The starting design is a nanobody of 112 residues, set against a DUF4258 domain-containing protein from Fusobacterium.

Target: MANIFTTRRIREELDLRNLACVVGTILRNENKEDIDDLQIFNLQETTMINKQEVPERIEQIPLGYKNNQKCSVWAVKSIDPTYGEVWTIMYPSEY

Starting nanobody: EVQLVESGGGLVQAGGSLRLSCVASGINIRGNLLAWYRQPPGNERDWVATIIGDNTYYADSVKGRFTVSRDNAKNTLYLQMNSLEPEDTATYYCWDRDNNIWGQGTLVTVSS

In silico complex, binder last:
């Protein structure tokens, strides 16, 4: 399982259910080929759209609850000196 | 046939403990986002806890009292509920997001 980090803003502001949904999708995607280093998550009222640009993919994922926090969240893969490959969850403005 | 079956609910006095189980059949829960929700009488369904991999997330109202876990070998999701309060009275449901399946629920009643 890849290590998952969050920015301070994500920890302080994002609804934990939304965060769990993002984390769950990152981890499930580890079984897929051709996963882009940038994963985009658009959180809507009842669904989350997960997409990537290279190669283009888009997937609609149920939230299981009514979300009051519509926003976009990114996950960016990088190499950490201690933990190796990590995904950092952030708002797009933090990239 | 794919289903989730909750069990372990019942009547318990305030301060007590219960452990709920959610047994999956027809699917493998390993790697899936699994959650517990509850529906108090006359109210909407509320989120309780989520587990994915080694990560767990809890609603503020249960943090420190409830523990979500799973046993992949038994294909089972658990909710350990300690220090129960009358406000915890609800029907508890398990959910597998990746298969979009809900269980039928198990009733927990906490008496004062």
């Amino acid at each position: 399982m890849a290590n998952i980090f969050t920015t301070r803003r994500i920890r302080e502001e994002l609804d934990l259910r939304n965060l769990a949904c993002v984390v769950g999708t990152i981890l499930r995607n580890e079984n897929k080929e051709d996963i882009d280093d940038l994963q985009i998550f658009n959180l809507q009222e009842t669904t989350m759209i997960n997409k990537q640009e290279v190669p283009e993919r888009i997937e609609q994922i149920p939230l299981g609850y009514k979300n009051n926090q519509k926003c976009s969240v990114w996950a960016v893969k990088s190499i950490d000196p201690t933990y190796g490959e990590v995904w950092t969850i952030m708002y797009p403005s933090e990239y | 046939e794919v289903q989730l079956v909750e069990s372990g609910g019942g009547l318990v006095q305030a301060g007590g403990s219960l452990r709920l189980s959610c047994v999956a059949s027809g699917i493998n829960i390993r790697g899936n986002l699994l959650a517990w929700y509850r529906q108090p009488p006359g109210n909407e369904r509320d989120w309780v806890a989520t587990i994915i991999g080694d990560n767990t997330y809890y609603a503020d109202s249960v943090k420190g009292r409830f523990t979500v876990s799973r046993d992949n070998a038994k294909n089972t999701l658990y909710l350990q509920m300690n220090s129960l309060e009358p406000e915890d009275t609800a029907t508890y449901y398990c959910w597998d997001r990746d298969n979009n399946i809900w269980g039928q629920g198990t009733l927990v009643t906490v008496s004062s």

Numbering runs sequentially along each chain, not by an antibody scheme. Every structure and every verdict on binding here is computed, not measured.

The binder covers a helical stretch of the target and a neighbouring strand and loop. On the helical side, framework W47 rests on target L16 and R17, while in CDR2, T50 meets target A20, Y57 target L19 and A20, and I52 target G24 and L27. On the other side, framework Y37 meets target Y65, and in CDR3, W95 lies on target L63 and G64, with N100 on target P62. Binder R97 bridges the two regions, and D98 forms a salt bridge with target R28.

The first step, Y58K+D98S, likely makes a far poorer binder than the start. In CDR2, Y58 only grazes target L16, whereas D98 pairs with target R28. The variant has no reliable pose. Losing the salt bridge is a plausible cause, but the two mutations cannot be separated.

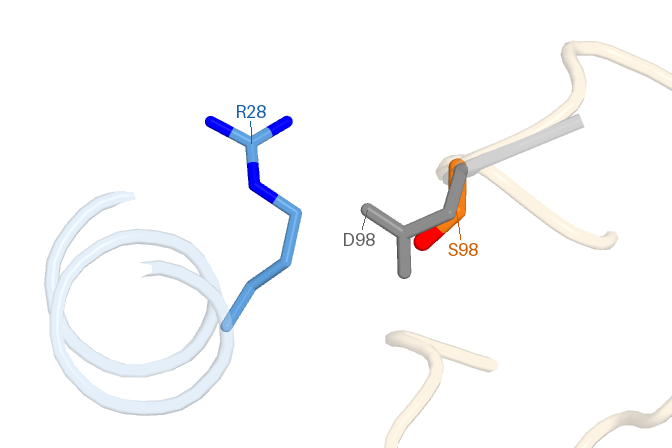
D98S near target R28, overlaid on the earlier pose, with the old side chain gray, the new one orange and target residues blue. Each close-up shows one of several predicted models, with close polar atoms joined by dashes; the description keeps to bonds found in a majority of the models.

The predicted effect of N100D on binding is neutral. Both side chains lie against target P62, so this CDR3 contact seems indifferent to the added charge. The starting design remains the incumbent.

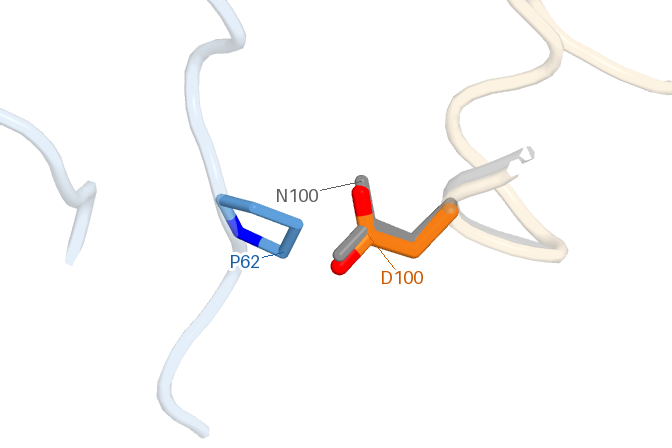
N100D beside target P62.

Under I52L+W95T, predicted affinity falls steeply, and no dependable pose emerges. Leucine shifts the branch point of the side chain facing target G24 and L27, while threonine removes the broad ring covering target L63 and G64. Either could spoil the fit.

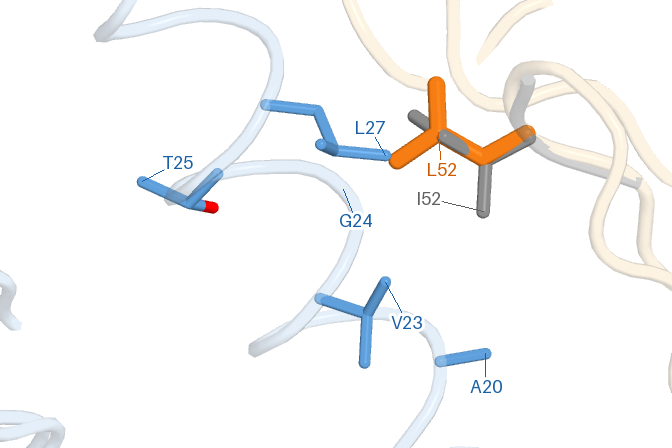
I52L near target G24 and L27, overlaid on the earlier pose.

Engineered into the incumbent, Y57F+R97G greatly loosens modelled binding, leaving the placement uncertain. Binder Y57 loses only a hydroxyl. Binder R97 loses a whole side chain that touches target C21 and I61 and hydrogen-bonds to target T25 and the C21 backbone, which makes it the likelier culprit.

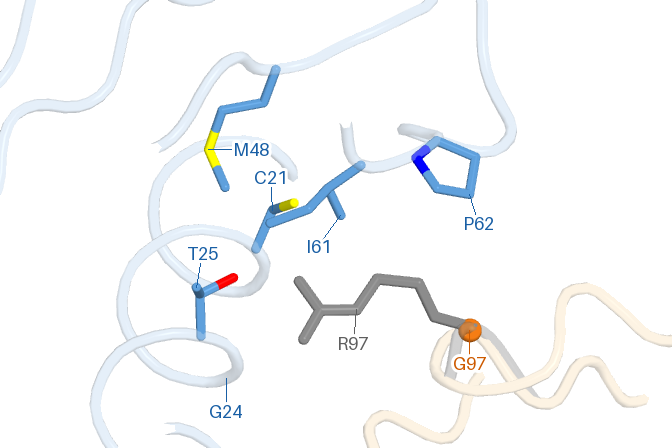
R97G near target C21, T25 and I61, overlaid on the earlier pose.

I52L+D98E is likely a far poorer binder than the incumbent. Both mutations are conservative, one reshaping the contact with target G24 and L27, the other lengthening the acid facing target R28, yet the complex cannot be modelled with confidence.

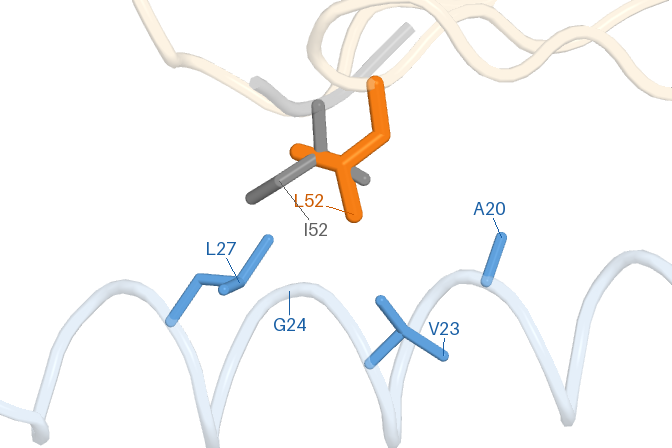
I52L with target A20, V23, G24 and L27.

The predicted effect of D98E alone is positive, and it becomes the incumbent. Glutamate keeps the salt bridge to target R28 and now also packs against that residue, presumably thanks to its extra methylene. This points to I52L as the liability in the previous step.

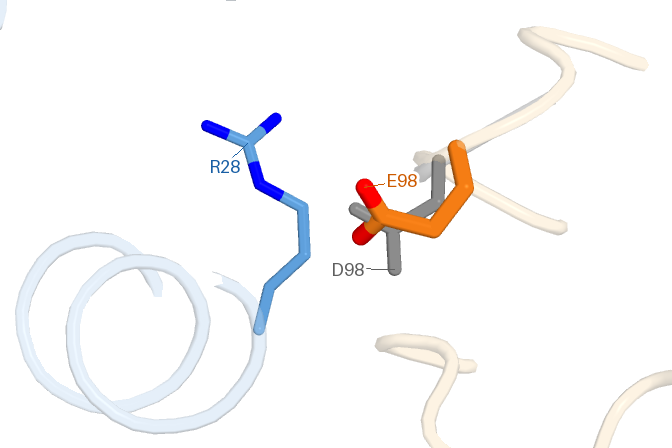
D98E beside target R28.

With T50N+N100W, expected affinity moves sharply downward. Asparagine replaces the compact threonine on target A20, and a bulky indole replaces the small amide on target P62. Crowding is conceivable at either site, but there is no trustworthy pose to show it.

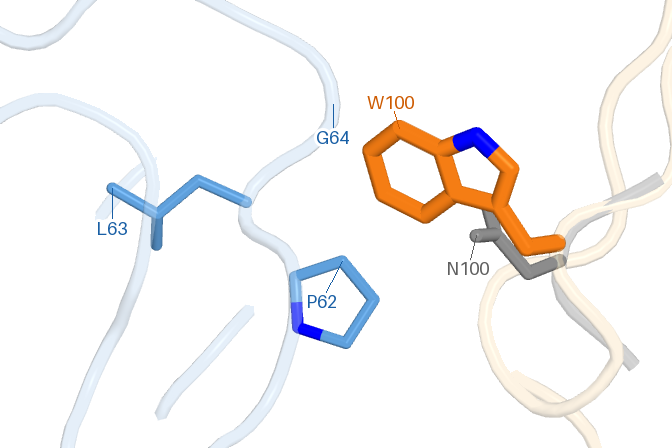
N100W near target P62, L63 and G64, overlaid on the earlier pose.

Introducing D54A+R97Y greatly weakens predicted binding and leaves the pose unresolved. CDR2 residue D54 merely brushes target M1, while R97 in this incumbent hydrogen-bonds to target T25 and the backbones of C21 and G24. A rigid ring may fit poorly there, though its effect is not isolated.

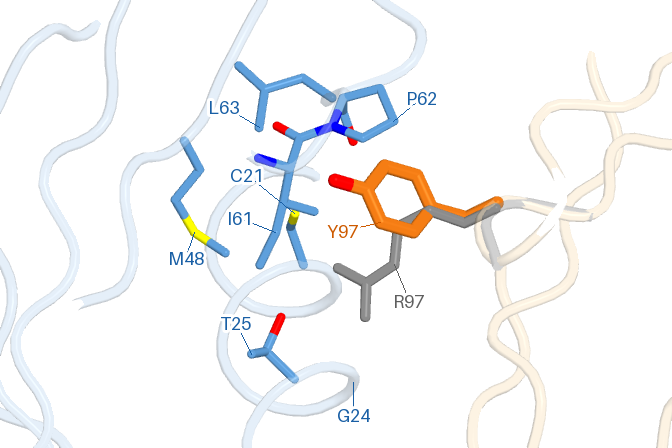
R97Y near target C21, G24, T25 and I61, overlaid on the earlier pose.

N55D+E98R likely gives a much poorer binder, and one that docks differently. Before, N55 in CDR2 skims target V23 and L27, and E98 pairs with target R28. Afterwards, D55 pairs with target K51 and R98 with target E53. Repulsion between R98 and target R28 may disfavor the original pose, and the new salt bridges do not compensate.

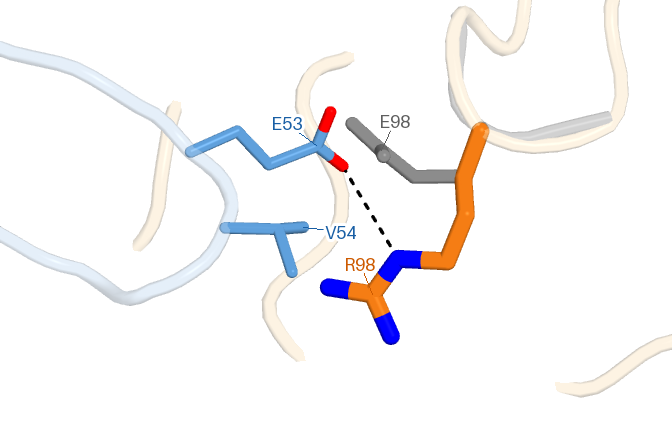
E98R near target E53 and V54, with the old binder overlaid on the new pose.

On its own, Y57F has a neutral predicted effect and is not retained. Phenylalanine keeps the contacts with target L19 and A20 and adds V23. The hydroxyl looks dispensable on this nonpolar patch, strengthening the case against R97G earlier.

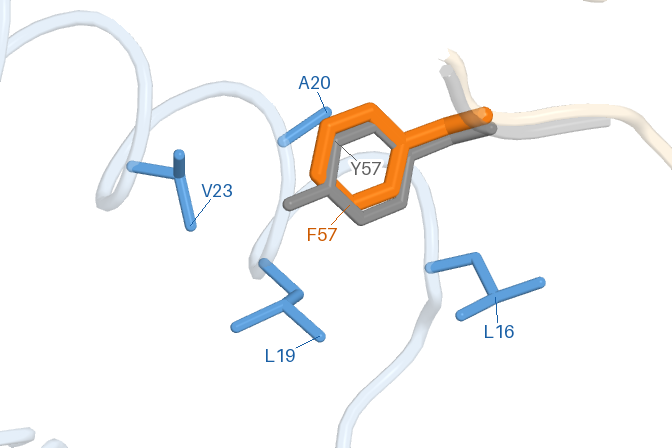
Y57F with target L16, L19, A20 and V23.

Under Y57F+R97V, modelled affinity drops steeply, with no convincing pose. Since F57 alone is tolerated, valine is the probable cause. It is short, and its side chain cannot hydrogen-bond to either the target's helix or its strand.

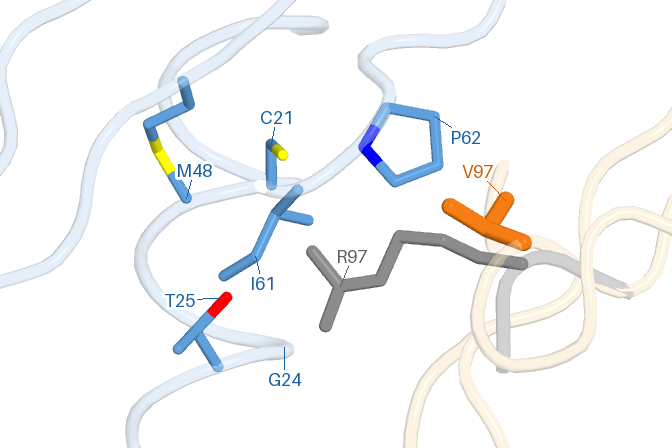
R97V near target C21, T25, I61 and P62, overlaid on the earlier pose.

Placed in the incumbent, I52Y loosens predicted binding. Tyrosine keeps the contacts with target G24 and L27, reaches R28, and hydrogen-bonds to the backbones of L27 and R28. These added contacts do not explain the loss, though a large ring may be awkward so close to the helix.

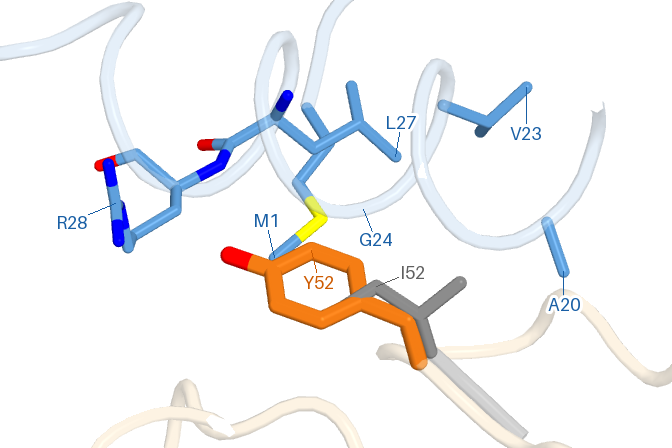
I52Y with target G24, L27 and R28.

I52Y+E98Q is likely a far poorer binder than the incumbent, and cannot be placed reliably. Tyrosine alone still gives a pose, so the further damage suggests that the negative charge facing target R28 matters, since glutamine has nearly the same shape as glutamate.

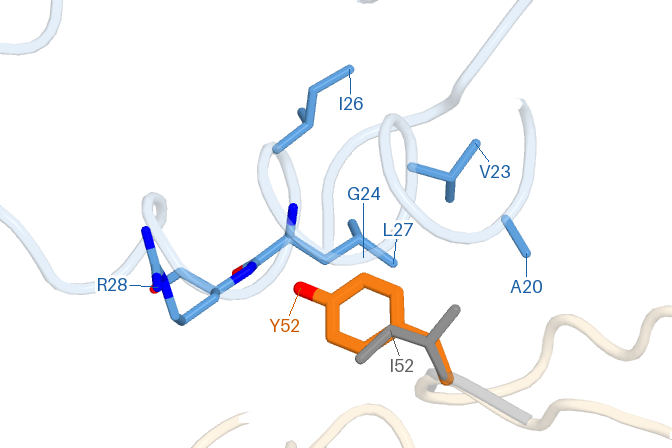
I52Y near target G24, L27 and R28, overlaid on the earlier pose.

The expected effect of N55L+R97Q is positive, and both are carried forward. Like the asparagine before it, L55 only skims target V23 and L27. Q97 gives up arginine's hydrogen bonds to the helix, keeps target I61, and now both touches target P62 and hydrogen-bonds to its backbone. It also removes a positive charge close to target R28. Elsewhere, L33 in CDR1 gains target C21, and I52 trades target L27 for A20 and V23. The contacts suggest Q97 is responsible, but neither mutation is tested alone.

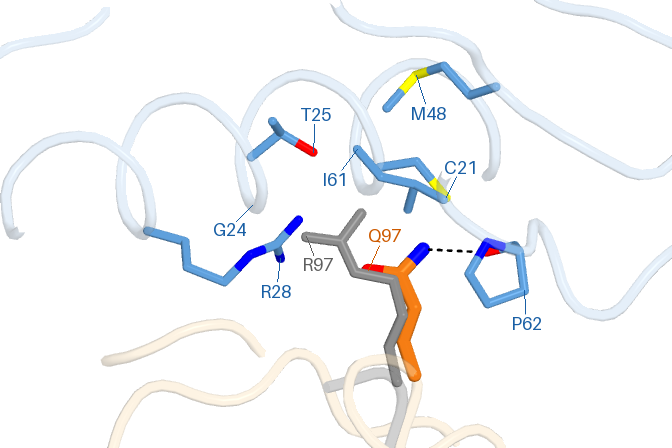
R97Q with target C21, R28, I61 and P62.

With I52V+Y57F, predicted affinity moves upward, giving a new incumbent. Binder position 52 goes from touching target A20, V23 and G24 to G24 alone, while the ring at 57 adds target L19 to A20. Valine keeps isoleucine's beta branch with less bulk, which may let the ring settle closer. Y57F was neutral in an earlier background, so the gain could come from valine or from the combination.

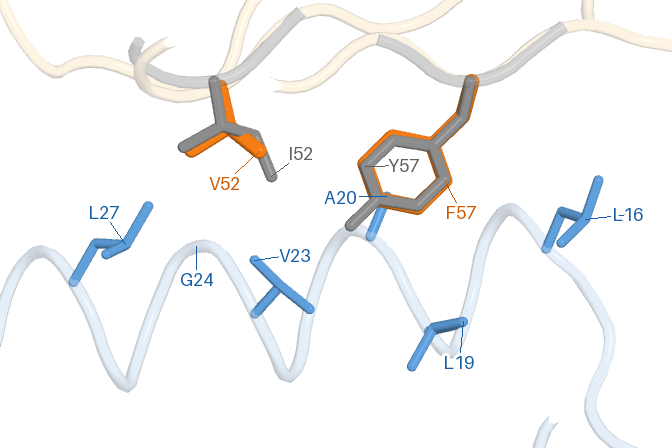
I52V+Y57F with target L19, A20, V23 and G24.

Added to the incumbent, L33Q+T50D greatly loosens modelled binding. Where L33 packs on target A20 and C21, glutamine makes only glancing contact, and D50 puts a charge against A20 in place of threonine. Binder Q97 loses target I61, while V52 gains target V23 and E98 gains packing on target R28. Burying polar groups against a nonpolar surface probably costs more than those gains return.

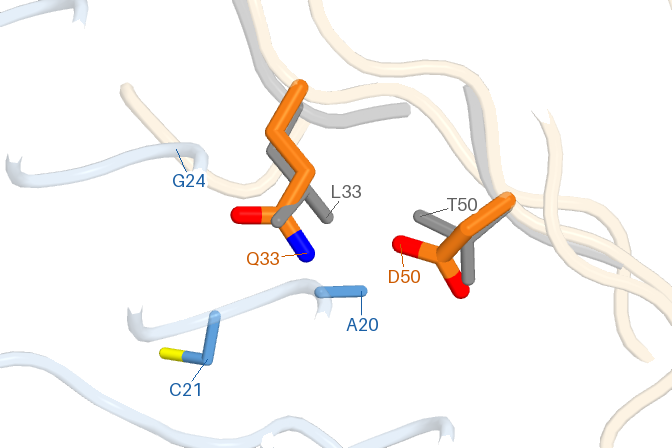
L33Q+T50D with target A20, C21 and G24.

The best design is therefore I52V+N55L+Y57F+R97Q+D98E, which has a confidently modelled interface and is predicted to bind far better than the start.

Final nanobody: EVQLVESGGGLVQAGGSLRLSCVASGINIRGNLLAWYRQPPGNERDWVATIVGDLTFYADSVKGRFTVSRDNAKNTLYLQMNSLEPEDTATYYCWDQENNIWGQGTLVTVSS

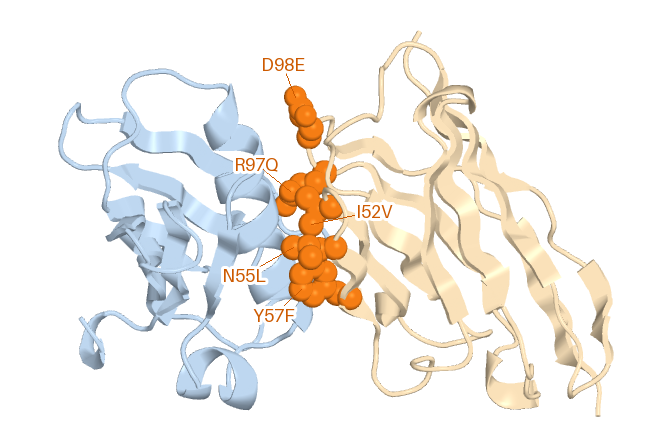
The final complex, with the target pale blue, the binder pale orange and the side chains that differ from the start as orange spheres.

For this target, the predictions favor close, largely nonpolar cover of the helical face from L16 to G24. That means binder L33 on target A20 and C21, a compact uncharged T50 on A20, a small beta-branched residue at 52 on G24, and an aromatic ring at 57 on L19 and A20. Binder W47 completes this face, while Y37, W95 and W102 cover the target's P62 to Y65 stretch, although none of these aromatics is tested alone.

At binder 97 the predictions favor a long, flexible hydrogen-bonding side chain, with glutamine reaching the target P62 backbone in the best design. At 98 they favor an acid near target R28, preferably glutamate, though that salt bridge is not among the final model's main contacts. Position 100 accepts asparagine or aspartate. The changes to avoid are leucine or tyrosine at 52, glycine or valine at 97, and loss of the negative charge at 98. On evidence from paired mutations only, the predictions also disfavor tyrosine at 97, shrinking W95, bulk at 100, and more polar side chains at 33 and 50.